The starting design was a 124-residue nanobody set against isoform 6 of RNA-binding protein 26, where it lay across a loop and the neighboring helices. Every effect on binding described here, like every structure, was predicted by computer rather than measured.

Target sequence: MVSKMIIENFEALKSWLSKTLEPICDADPSALAKYVLALVKKDKSEKELKALCIDQLDVFLQKETQIFVEKLFDAVNTKSYLPPPEQPSSGSLKVEFFPHQEKDIKKEEVTICVNTLQVI

Starting nanobody: QVQLQQSGGGLVQAGGSLRLSCAASGRTSSIKATGWFRQAPGKEREFVGGIFWVAGITTYADSVRGRFTISRDDAKATVYLQMNSLKPEDTAVYYCATIFSGYRLRREENANIWGQGTQVTVSS

Residues are numbered sequentially along each chain, not by an antibody scheme. In the binder's CDR2, F52, V54, A55 and I57 covered a largely hydrophobic target patch of A27, A31, L32, Y35, V59 and F60, joined by K32 from CDR1. Binder T59 and the CDR3 residues R104, L105 and R106 gathered around the target's acidic D26, while binder G102 and Y103 met target Q62.

## Variant 1: F52Y and V54T

Binder F52 had rested against target D26, A27 and F60, and V54 against target Y35, V59 and F60. Computed binding went up, and this variant became the current lead. Y52 hydrogen-bonded to the target's A27 backbone, while T54, similar to valine in shape, kept the same neighbors. The tyrosine hydroxyl plausibly helped, though neither replacement was tested alone.

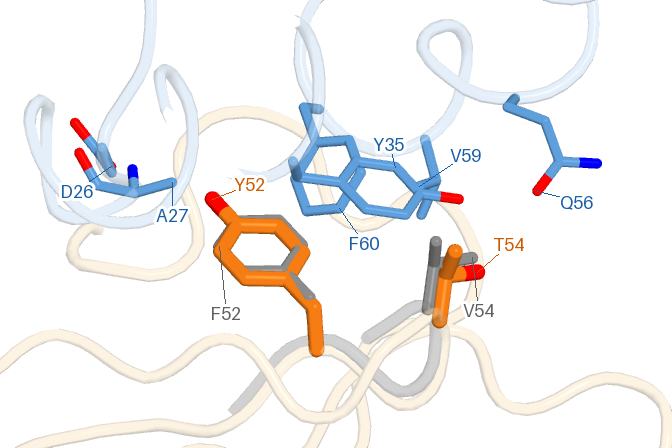
F52Y and V54T near target A27, Y35 and F60, with old side chains gray, new ones orange and target residues blue. Dashes in these pictures mark polar contacts in a single prediction; some don't hold up in repeat predictions, and the text doesn't count them.

## Variant 2: T34M and A55G

Binder T34, in CDR1, had made no lasting target contact, while A55 leaned on target Y35. The predicted effect was positive, and both replacements were kept. M34 also stayed off the interface, and G55 only grazed target Y35 and T116, so the contacts do not explain the gain.

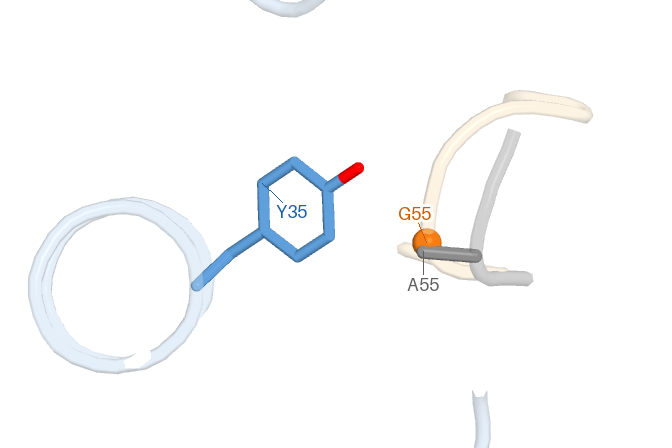
A55G beside target Y35, with the old binder overlaid on the new pose.

## Variant 3: Y103I and R104T

Binder Y103 had lain against target Q62, and R104 had formed a salt bridge with target D26. Computed binding went down sharply. I103 hardly reached Q62, and T104 offered D26 a neutral hydrogen bond. Losing the charge pair probably mattered, though hydrogen bonds elsewhere also shifted.

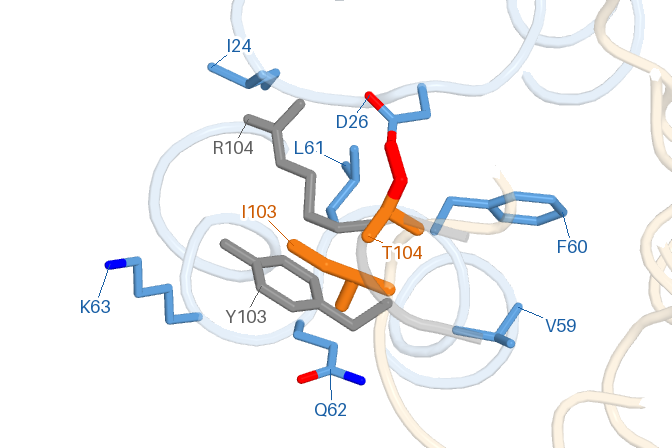
Y103I and R104T near target D26 and Q62.

## Variant 4: S101K and N112D

In CDR3, the backbone of S101 had hydrogen-bonded to target Q62, while N112 had no stable target partner. Computed binding rose, making this the current lead. K101 merely brushed target V59 and Q62, D112 stayed uninvolved, and binder Y52 lost its hydrogen bond. However, binder Y103 gained a backbone-to-backbone bond with target V59 and contact with F60, suggesting a better-seated loop.

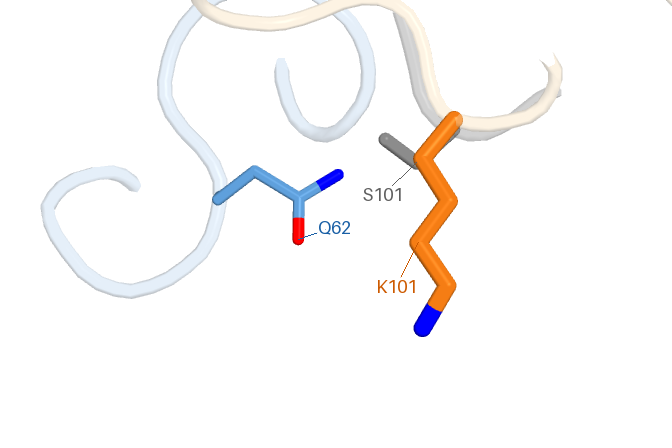
S101K beside target Q62.

## Variant 5: T54F and Y103M

Binder T54 had touched target Y35, V59 and F60, while Y103 bonded to V59 and lay along F60, L61 and Q62. The predicted effect was strongly negative. F54 retained only V59, and M103 touched V59 and Q62 without the backbone bond. An oversized ring at 54 or a displaced CDR3 could have been responsible.

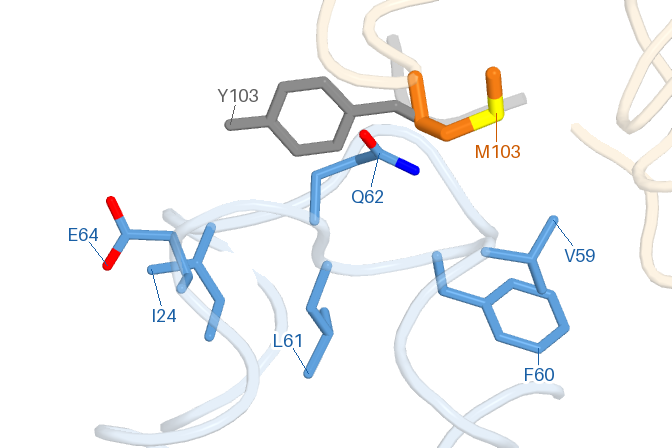
Y103M near target V59, F60, L61 and Q62.

## Variant 6: R104I and L105A

Binder R104 had paired with target D26 and hydrogen-bonded to the backbone of P23 and C25, while the binder's L105 backbone bonded to D26. Computed binding fell steeply. Both new residues scarcely met D26, and binder Y103 lost its backbone bond. Isoleucine can supply neither arginine's charge nor its side-chain hydrogen bonds, which likely contributed.

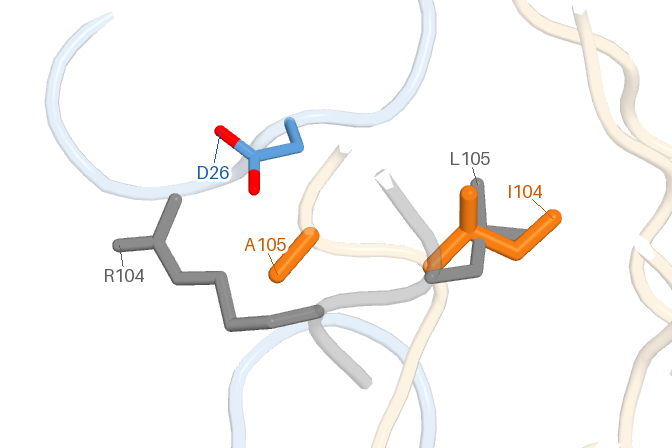
R104I and L105A at target D26, with the old binder overlaid on the new pose.

## Variant 7: Y52G and G55K

Binder Y52 had covered target A27 and F60, and G55 had skimmed target Y35. The predicted effect was large and negative. The nanobody could not be placed reliably, leaving no contacts to interpret. Removing the ring may have hollowed the interface, and lysine may have crowded Y35.

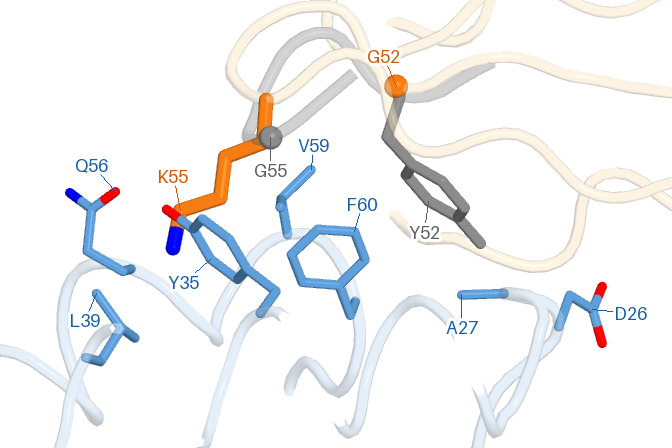
Y52G and G55K overlaid on the earlier design's pose, near target A27, Y35 and F60.

## Variant 8: T59Y and L105I

Binder T59 had touched target D26 and A27 and hydrogen-bonded to the D26 backbone, while L105 held D26 through its own backbone. Computed binding went down. I105 preserved its bond, but Y59 kept only the packing, and binder Y103 left target F60. The missing hydrogen bond at 59 may have outweighed some added CDR2 contacts.

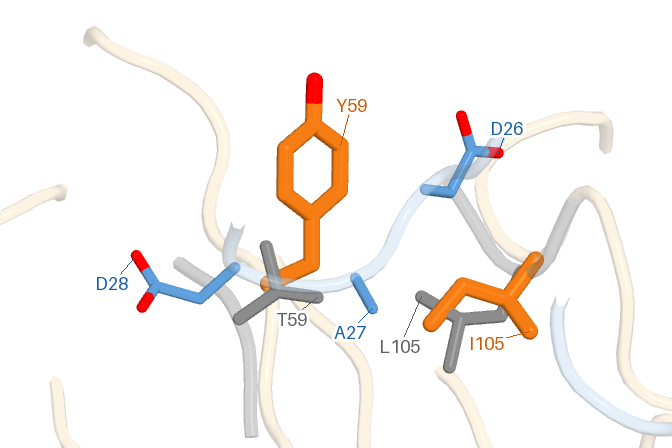
T59Y and L105I near target D26, A27 and D28.

## Variant 9: Y103K and L105M

Binder Y103 had spanned target V59 through Q62, and L105 had bonded to target D26. A large drop in computed binding followed. M105 kept its backbone bond, but K103 lost the one to V59 and only grazed Q62. Binder K32 also left V59, so a loosened hold on that stretch seems the likelier cause.

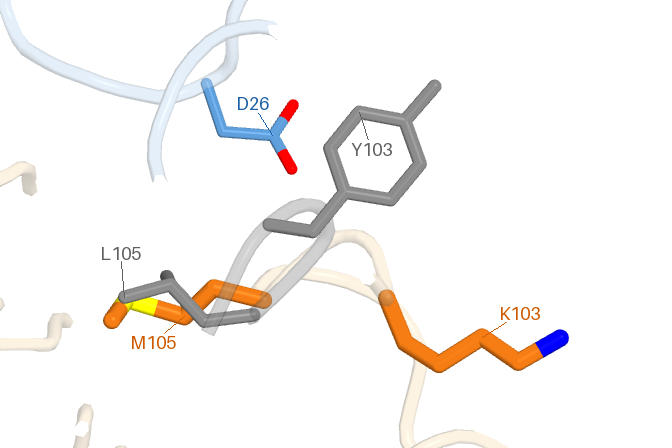
Y103K and L105M with target D26, the old binder overlaid on the new pose.

## Variant 10: Y52F and T54V

These replacements restored the starting residues where binder Y52 had met target A27 and F60, and T54 had met Y35, V59 and F60. The predicted effect was negative. All those contacts survived, and F52 added target V59. The result agreed with variant 1, but the contacts do not explain it, since the current lead already lacked the Y52 hydrogen bond.

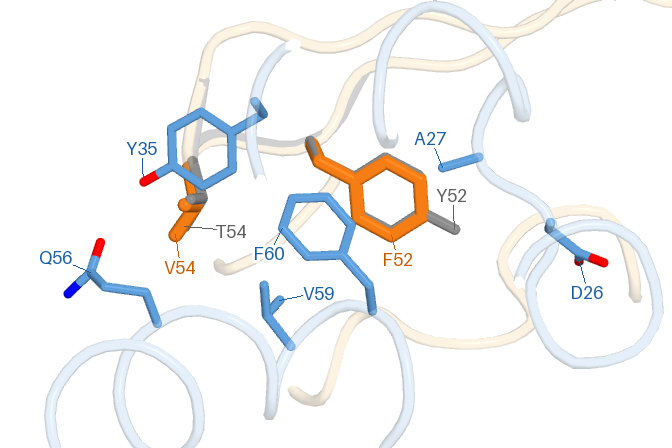
Y52F and T54V near target A27, Y35 and F60, with the old binder overlaid on the new pose.

## Variant 11: Y52L and R106L

Binder Y52 had sat on target A27 and F60, while R106 lay against target D26 and bonded to it through the backbone. Computed binding went far down, and no trustworthy pose emerged. Leucine may have filled the ring's space poorly, or removing a positive charge near D26 may have hurt.

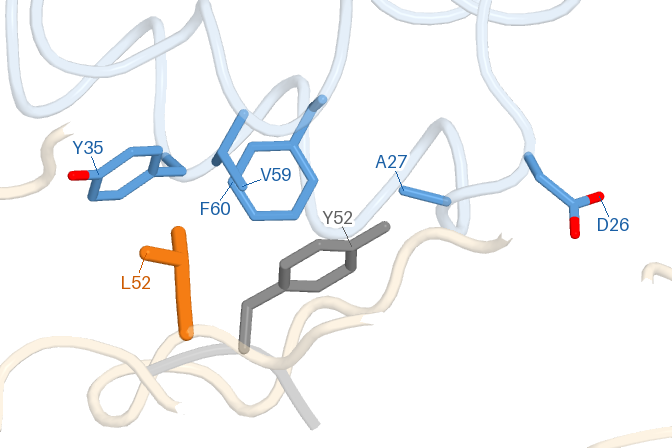
Y52L near target A27 and F60.

## Variant 12: Y52W and T59R

Binder Y52 and T59 had shared target A27, with Y52 also touching F60 and T59 bonding to D26. The pair lowered computed binding. W52 spread onto target D26 and V59, R59 kept the hydrogen bond but traded A27 for D28, and binder R106 gained a salt bridge to D26. Binder Y103 lost its backbone bond, however, suggesting that the added bulk disturbed the fit.

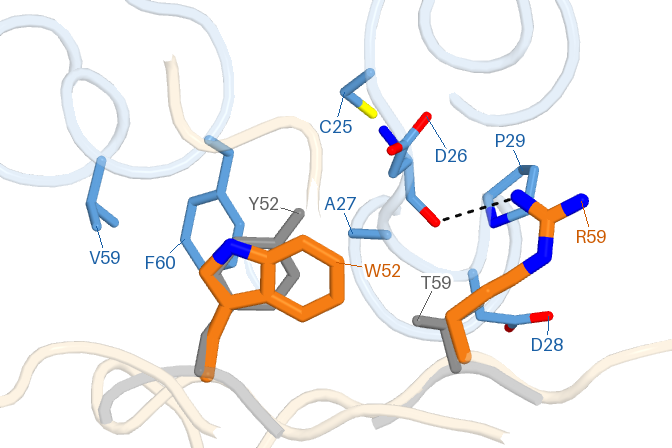
Y52W and T59R near target D26, A27, D28 and F60.

## Variant 13: T54L and K101R

Binder T54 had nestled among target Y35, V59 and F60, while K101 lightly touched V59 and Q62. The effect on predicted binding was negative. L54 additionally reached target Q56, the R101 backbone bonded to Q62, and binder Y52 regained its bond to target A27. These added contacts leave the decline unexplained.

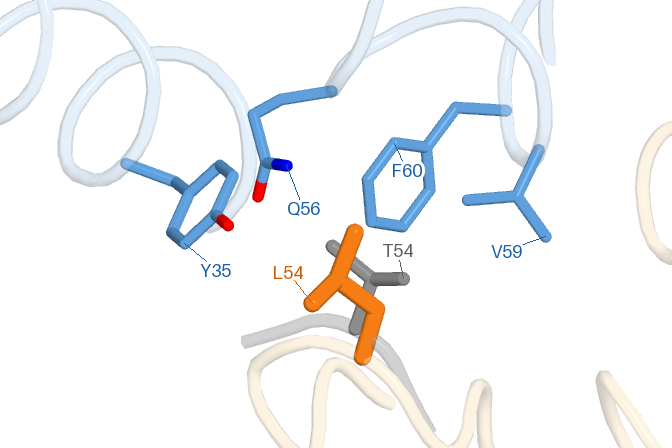
T54L among target Y35, Q56, V59 and F60.

## Variant 14: T54I and T59N

Binder T54 had contacted the hydrophobic patch, and T59 had contacted target D26 and A27. Computed binding declined. I54 kept the same partners, while N59 retained the hydrogen bond to D26 but packed against A27 and D28. Threonine may fit this target loop better, though the contact changes were small.

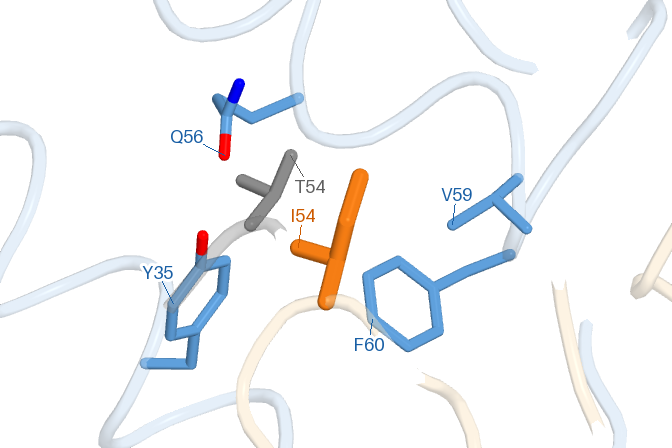
T54I among target Y35, V59 and F60.

## Variant 15: T54I and Y103G

Binder T54 had met target Y35, V59 and F60, and Y103 had bonded to V59 while covering F60, L61 and Q62. Computed binding was essentially unchanged, and the current lead stayed. I54 held its contacts, and G103 gave up the ring's packing but kept the backbone bond. Unless the replacements offset each other, that bond mattered more than the ring, and T59N was the likelier liability in variant 14.

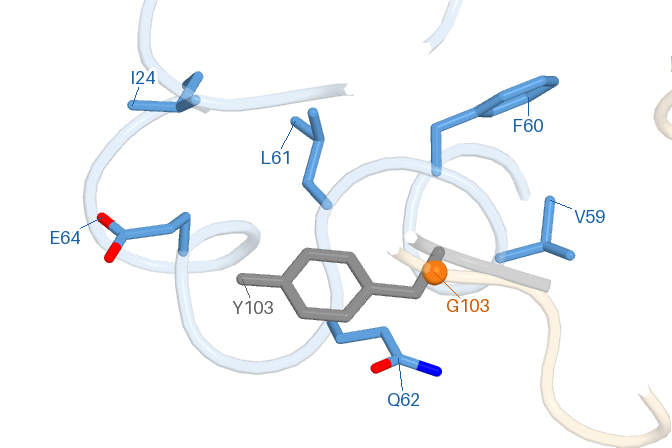
Y103G near target V59, F60, L61 and Q62.

## Variant 16: R104K and L105D

Binder R104 had engaged target P23, C25 and D26, with the L105 backbone also bonding to D26. The predicted effect was heavily negative, and the binder's position became uncertain. Lysine keeps the charge but lacks arginine's spread of hydrogen-bond donors, and the new aspartate may have repelled D26.

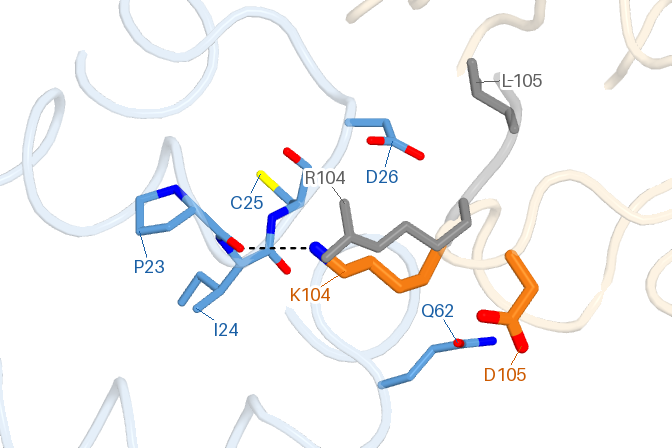
R104K and L105D near target P23, C25 and D26.

## Variant 17: G55D and Y103F

Binder G55 had just reached target Y35, and Y103 had run along target V59 through Q62. Computed binding dropped substantially. F103 preserved tyrosine's contacts, whereas D55 pressed onto target Y35 and F60, and binder T54 lost its hold on the patch. This points toward G55D, which put a charge against aromatic surface.

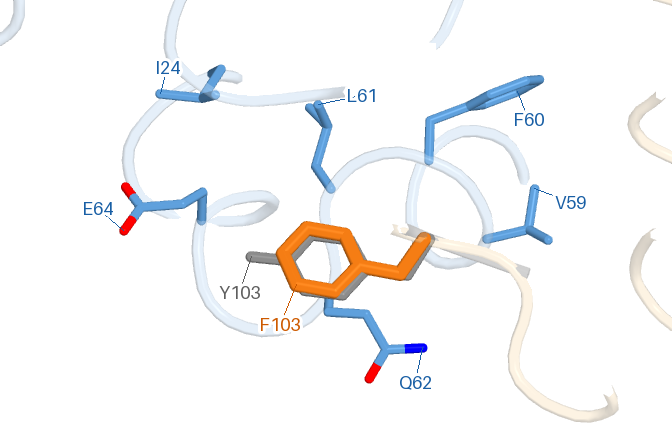
Y103F near target V59, F60, L61 and Q62.

## The final design and what the target favors

Variant 4 was the best overall, carrying T34M, F52Y, V54T, A55G, S101K and N112D. Its computed binding was far above that of the starting design, and its interface was modelled with moderate confidence.

Final nanobody: QVQLQQSGGGLVQAGGSLRLSCAASGRTSSIKAMGWFRQAPGKEREFVGGIYWTGGITTYADSVRGRFTISRDDAKATVYLQMNSLKPEDTAVYYCATIFKGYRLRREENADIWGQGTQVTVSS

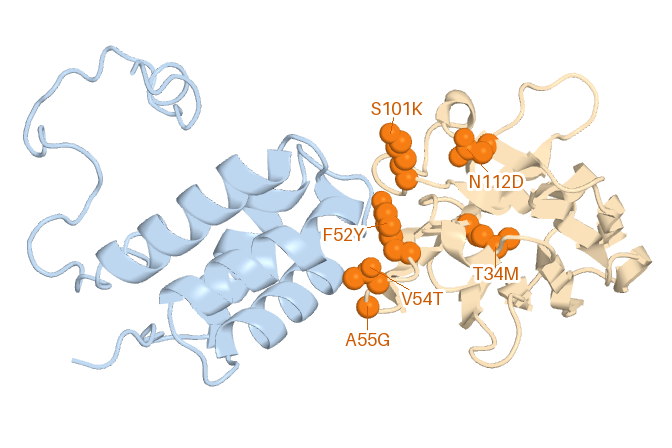
The whole final complex, with the target pale blue, the binder pale orange and side chains that differ from the start as orange spheres.

The predictions favor a binder that holds three neighboring sites. On the hydrophobic patch around target Y35 and F60, they favor tyrosine at binder position 52, a compact branched residue such as threonine at 54, and glycine at 55, alongside the unvaried I57. Around target D26, they favor binder T59 and R104, supported by backbone bonds from L105 and R106. At target V59, they favor a backbone bond from binder position 103, where the ring appeared dispensable.

Because replacements came in pairs, individual assignments remain inferences. Within that limit, the predictions argue against removing the ring at binder position 52, replacing T59 or R104, adding much bulk at 52 or 54, and placing a charge at 55 or an acid at 105.